# Substitutions in a nanobody against SpaK

The target was the surface presentation of antigens protein SpaK from *Shigella sonnei*.

Target sequence: MSNINLVQLVRDSLFTIGCPPSIITDLDSHSAITISLDSMPAINIALVNEQVMLWANFDAPSDVKLQSSAYNILNLMLMNFSYSINELVELHRSDEYLQLRVVIKDDYVHDGIVFAEILHEFYQRMEILNEVL

Starting nanobody, numbered sequentially along the chain: EVQLVESGGGLVQPGGSLTLSCAASGSTYSLFVMAWYRQAPGKKRELVAEIRLSGRTNYMDSVKGRFTISRDNAKNSVYLQMNSLRAEDTAVYYCAARGFRFGERTSDHWGQGTLVTVSS

Folding the sequences together gives this model.
Amino acid sequence: MSNINLVQLVRDSLFTIGCPPSIITDLDSHSAITISLDSMPAINIALVNEQVMLWANFDAPSDVKLQSSAYNILNLMLMNFSYSINELVELHRSDEYLQLRVVIKDDYVHDGIVFAEILHEFYQRMEILNEVL
Amino acid sequence: EVQLVESGGGLVQPGGSLTLSCAASGSTYSLFVMAWYRQAPGKKRELVAEIRLSGRTNYMDSVKGRFTISRDNAKNSVYLQMNSLRAEDTAVYYCAARGFRFGERTSDHWGQGTLVTVSS
Repeated sequence: MSNINLVQLVRDSLFTIGCPPSIITDLDSHSAITISLDSMPAINIALVNEQVMLWANFDAPSDVKLQSSAYNILNLMLMNFSYSINELVELHRSDEYLQLRVVIKDDYVHDGIVFAEILHEFYQRMEILNEVL
Repeated sequence: EVQLVESGGGLVQPGGSLTLSCAASGSTYSLFVMAWYRQAPGKKRELVAEIRLSGRTNYMDSVKGRFTISRDNAKNSVYLQMNSLRAEDTAVYYCAARGFRFGERTSDHWGQGTLVTVSS
């Protein structure tokens, strides 16, 4: 496992995207890196078991809303995500959240340009989910 | 406002080669994906090849090994080298690009198209 400087990876990625690094919430050594967004949940990035994980926490929908959106959510979750260890973006449910989550293959966490592409694709999945909830 | 201008289309014999070019202008953000689509008469527009900012590529099955997509990030340009052309490759070829910036809706941009005719 190569050393990963997650903060620098994220900064390089934002530079590639052309966004100012000020959208990163300053982080202590014990918390996830957070990319703050205005109209959607933040993107959270952390090392978990030496793997890079991304996640976003959407407010849990009512059962009625979930039922009415089920087909669109299924189509979203069937989309291939080639950067992840299992080729998919995952959906995890809790009492408070419906969470999009992905664990990134080690091959893709060493180049800020590649990681920017990952952020781009994850953001697109967030946009789709945001539209259907 | 992003503008995409294609060039390089024309008439070519089966087995021949052609290079399509597309230059993007007017972007204030990175064009993360650049791609070539094609549309034959009476058919749906289909993705031919795409290339990401990193140089990663994806091709439709029927063109693998015959077509090569490349990009020049300094010029915001994308190219499609088409070899071993077949009659079924006859179509209008469209350049497409996708820009990305957090806090903005991702948007697709399209060129006007360039005609490729493969005819004996």

All structures and effects on binding were computed, and none was measured experimentally.

## CDR2 and the polar contacts of CDR3

Step 1 combined the binder substitutions R56G and T106S. R56 had rested against target Y83, and T106 had hydrogen-bonded to target E127. According to the prediction, the pair made the binder no better or worse at holding SpaK, so the starting design remained the running best. G56 had no lasting contact, while S106 bonded to target Q124 instead, perhaps offsetting the losses.

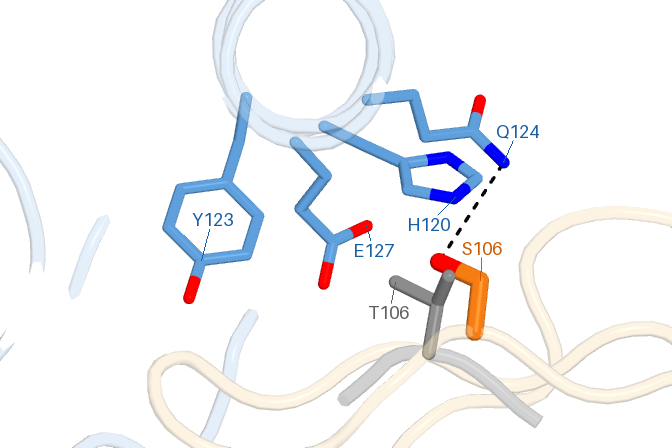
T106S, with the old side chain gray, the new one orange, and target H120, Y123, Q124 and E127 blue. Here and below, any dashes link polar atoms that lie close in one sampled model; the text counts only contacts that most of the models share.

Step 2 introduced R52K in CDR2, where arginine had touched target E117 and formed a salt bridge with target E121. The substitution likely favored complex formation slightly and was kept. Lysine preserved those contacts and added a hydrogen bond to target Y83, so its slimmer charged tip may have fitted this acidic patch a little better.

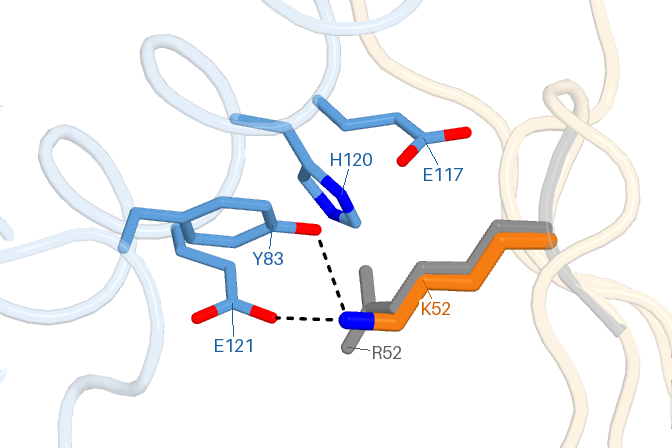
R52K beside target Y83, E117, H120 and E121.

Step 3, R56Y, replaced a binder arginine that now lay against target Y83 and hydrogen-bonded to it and to S82. With tyrosine in the running best, predicted binding held steady, and the substitution was dropped. Y56 found no stable partner, suggesting that the arginine's contacts contributed little.

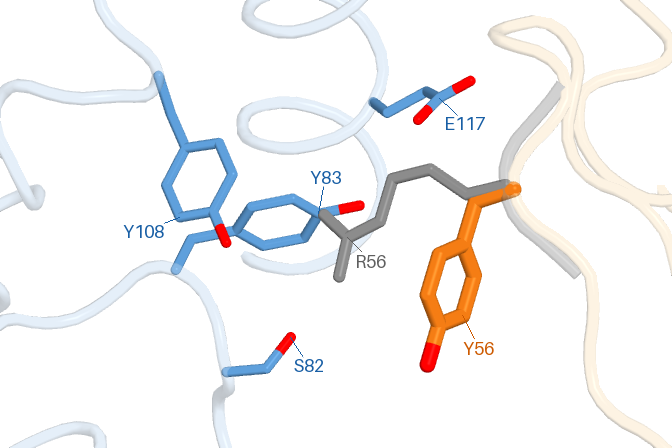
R56Y near target S82, Y83, Y108 and E117.

## The surface around target I17 and H120

Step 4 paired F32Y in CDR1 with F100L in CDR3. Both phenylalanines had touched target I17 and H120, with F32 also meeting target A116 and E117, and F100 meeting target L119 and Y123. The result was likely a far poorer binder than the running best and was discarded. It could not be placed reliably on SpaK, so no contacts explained the loss. Burying a hydroxyl or removing a ring could each have been costly.

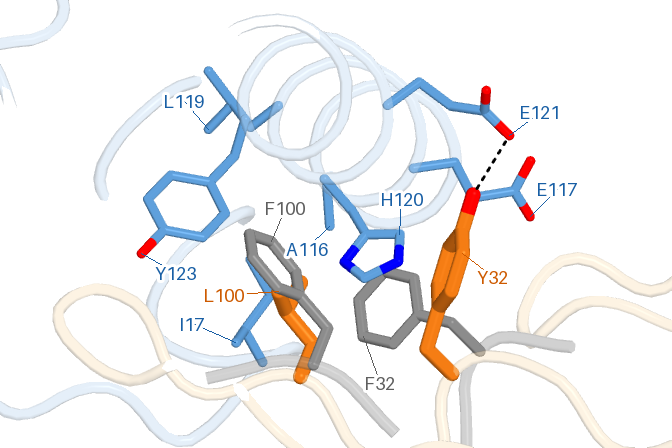
F32Y and F100L among target I17, A116, E117, L119, H120 and Y123.

Step 5 made V33I and R105S. Binder V33 had grazed target H120, and binder R105 had formed a salt bridge with target E131. The predicted hold on SpaK was about the same, and neither substitution was kept. I33 still only brushed H120, S105 had no lasting contact, and binder K52 lost its salt bridge. These charge pairs may have been dispensable, unless isoleucine masked their loss.

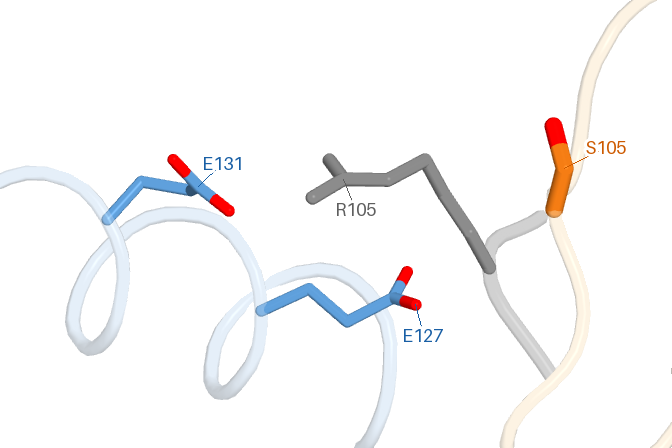
R105S opposite target E127 and E131.

Step 6 tried V33Q at the same CDR1 valine on the edge of target H120. It likely disfavored complex formation, and valine stayed. Glutamine gained no stable contact, and binder T106 lost its backbone hydrogen bond to target E127. A polar amide without a partner probably suited this site less than a hydrophobic group.

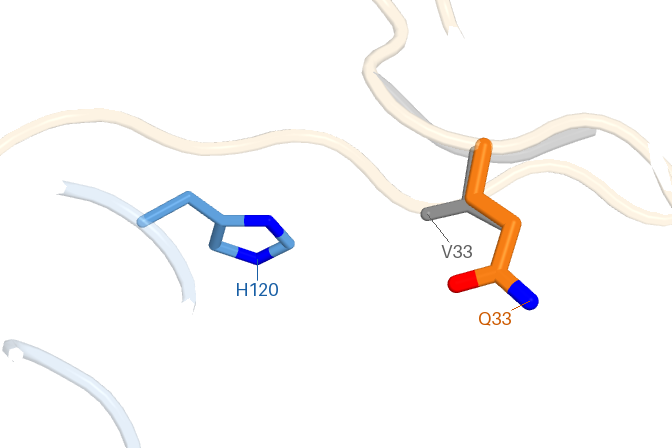
V33Q next to target H120.

Step 7 combined S30V and F32M in CDR1. S30 had hydrogen-bonded to the backbone of target T16, while F32 had covered target I17, A116, E117 and H120. Modeled binding improved, and this design became the running best. V30 took over the contact with I17, and M32 kept the ring's other partners. Valine against isoleucine was a plausible hydrophobic match, although this step could not divide the credit.

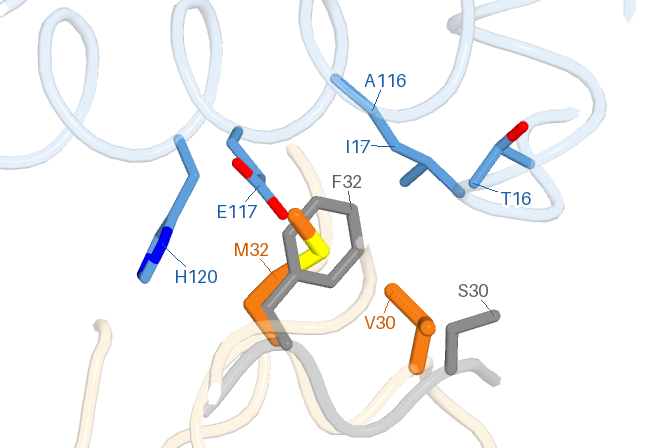
S30V and F32M with target T16, I17, A116, E117 and H120.

## Flanking contacts across the three loops

Step 8 made V30A and R56G in the binder. V30 had leaned on target I17, and R56 on target Y83 and Y108. This was likely a poorer binder and was set aside. A30 only skimmed target T16 and I17, G56 had no steady partner, and binder G103 lost its backbone bond to target Y123. Since R56G had been tolerated in step 1, shortening the valine was the likelier cause.

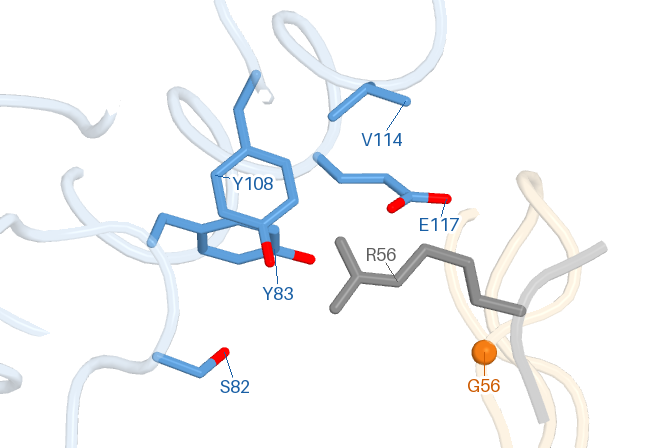
R56G near target S82, Y83, Y108, V114 and E117.

Step 9 introduced S54N in CDR2, where serine had hydrogen-bonded to target E117 through both backbone and side chain. According to the prediction, the binder became far worse at holding SpaK, so serine stayed. No trustworthy binding arrangement emerged. Possibly the larger amide could not fit where the small hydroxyl had met the glutamate.

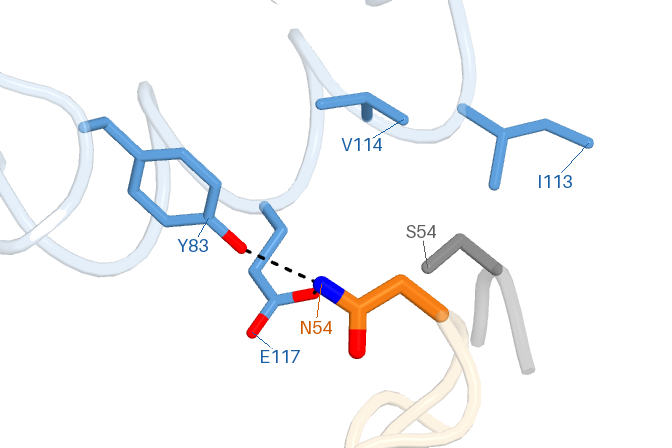
S54N with target Y83, I113, V114 and E117.

Step 10 tested T106Y in CDR3, where threonine had touched target Q124 and hydrogen-bonded to target E127. It likely left complex formation unaffected and was not retained. Tyrosine lay against both residues without the hydrogen bonds, so surface contact may have compensated for them.

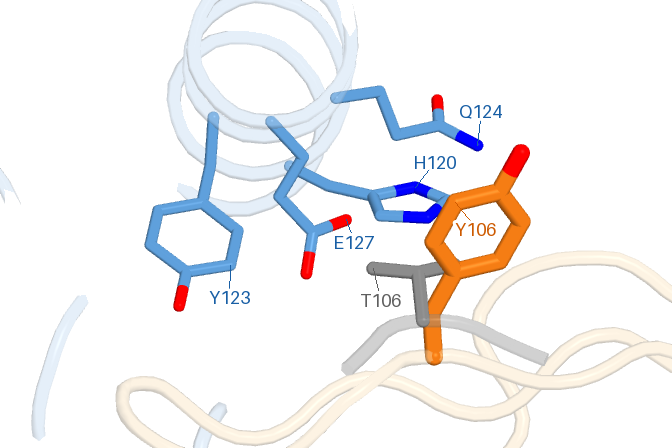
T106Y alongside target H120, Y123, Q124 and E127.

Step 11 paired M32F with K52T. Binder M32 had contacted target A116, E117 and H120, and binder K52 had engaged target Y83, E117 and E121. Computed binding held steady, leaving the running best unchanged. F32 reached target I17 again while binder V30 lost it. T52 gave up the salt bridge but hydrogen-bonded to E117, and binder R56 bonded to target S82 and Y83. These exchanges may have balanced out.

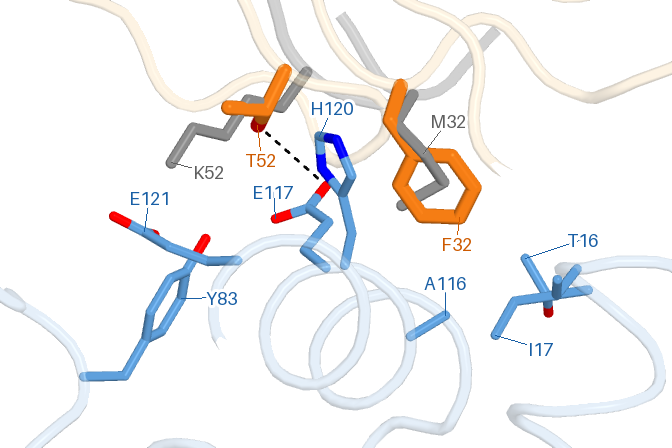
M32F and K52T among target I17, Y83, A116, E117, H120 and E121.

Step 12 made the reversion V30S alone, replacing the binder valine that touched target I17. The product was likely a poorer binder, so valine stayed. Serine still touched I17 and hydrogen-bonded with the target backbone at T16 and I17, but binder K52 lost its bonds to target Y83 and E121. This supported a role for valine in step 7, perhaps because a hydrophobic group sheds water more readily than a hydroxyl.

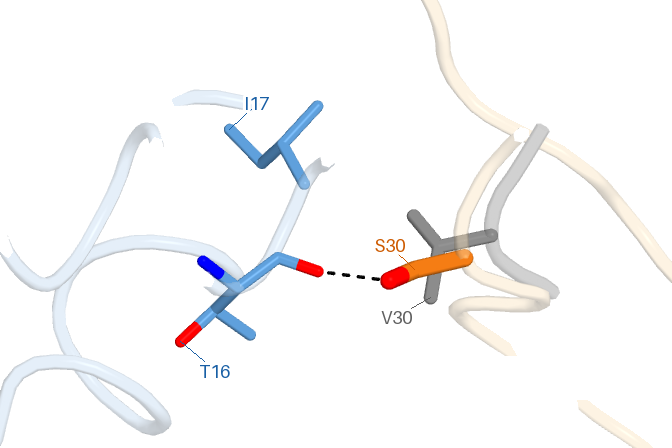
V30S beside target T16 and I17.

## The helix face bearing target H120 and Y123

Step 13 combined F102L and T106I in CDR3. F102 had nestled among target L14, C19, I23, I35, L37, I43, L119 and Y123, while T106 had met target Q124 and E127. The pair was predicted to make the binder better at holding SpaK and was carried forward. L102 touched only C19 and Y123. I106 lay along Y123, Q124 and E127, keeping the backbone bond to E127. Added nonpolar contact at 106 or an easier fit at 102 could have helped, but neither was isolated.

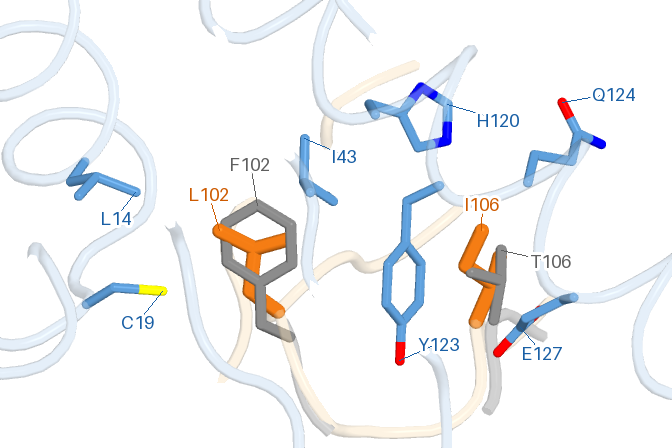
F102L and T106I with target L14, C19, I43, Y123, Q124 and E127.

Step 14, F100I, replaced the binder ring lying against target I17, L119, H120 and Y123. It likely disfavored complex formation strongly and was rejected. Isoleucine reached only H120, and binder K52, L53 and E104 lost polar bonds, although binder R56 gained a salt bridge to target E117. The broad ring probably seated the wider interface, consistent with step 4.

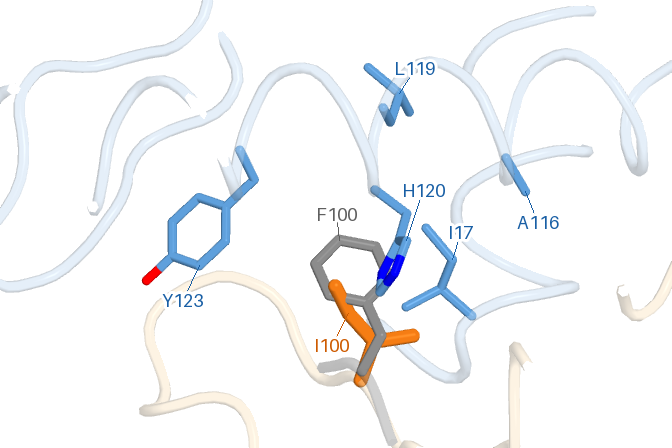
F100I facing target I17, A116, L119, H120 and Y123.

Step 15 tried V33I alone, at the binder valine that scarcely reached target H120. Predicted binding improved slightly, and the substitution joined the running best. Unlike in step 5, isoleucine now settled against H120, suggesting that its extra carbon closed a small gap in this background.

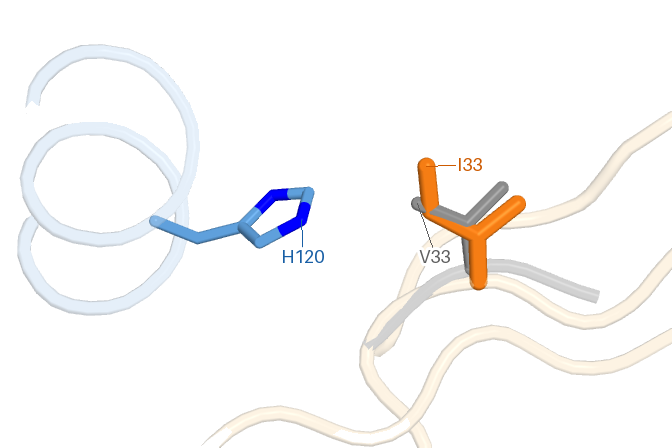
V33I next to target H120.

Step 16 made R101V and L102M in CDR3. R101 had lightly brushed target G18, C19 and Y123, and L102 now contacted target I17, C19, I23 and Y123. The variant was likely on par with the running best and was not adopted. V101 grazed Y123, while M102 exchanged I23 for target L37, I43 and L119. Reaching more of this hydrophobic pocket apparently brought no net benefit.

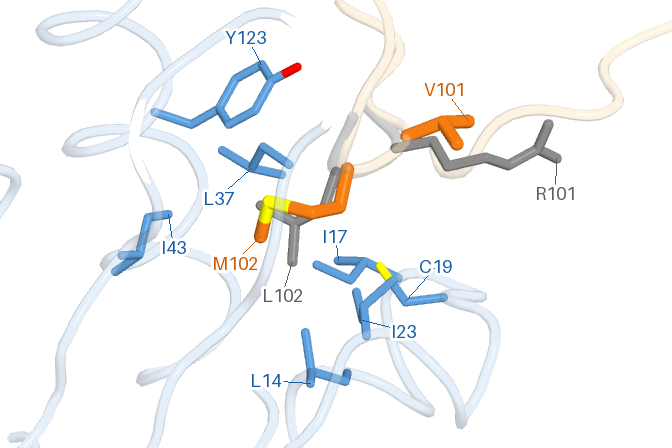
R101V and L102M with target I17, C19, I23, L37, I43 and Y123.

## The interface as a whole

The best design came from step 15 and carried S30V, F32M, V33I, R52K, F102L and T106I. It was predicted to bind far better than the start, with a confidently modeled interface.

Final sequence: EVQLVESGGGLVQPGGSLTLSCAASGSTYVLMIMAWYRQAPGKKRELVAEIKLSGRTNYMDSVKGRFTISRDNAKNSVYLQMNSLRAEDTAVYYCAARGFRLGERISDHWGQGTLVTVSS

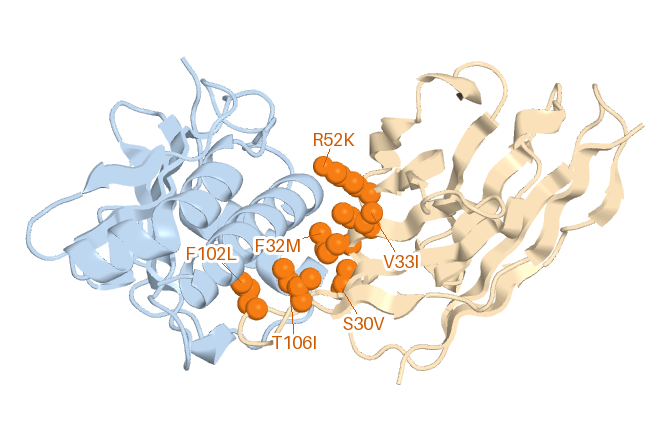
The final complex, with SpaK pale blue, the binder pale orange and the substituted side chains as orange spheres.

The predictions favored a hydrophobic center built around binder F100, against target I17, L119, H120 and Y123. Around it they preferred valine at binder position 30 for target I17 and, slightly, isoleucine at 33 for target H120. Binder L102 and I106 were favored as a pair, and methionine or phenylalanine was accommodated at 32. At the acidic patch of target E117 and E121, they favored a small hydrogen-bonding serine at binder position 54 and, narrowly, lysine over arginine at 52.

Binder positions 56, 101 and 105 appeared more permissive. The changes to avoid, by these predictions, were an aliphatic replacement for F100, asparagine at 54, glutamine at 33, and serine or probably alanine at 30. More contacts alone did not ensure better predicted binding.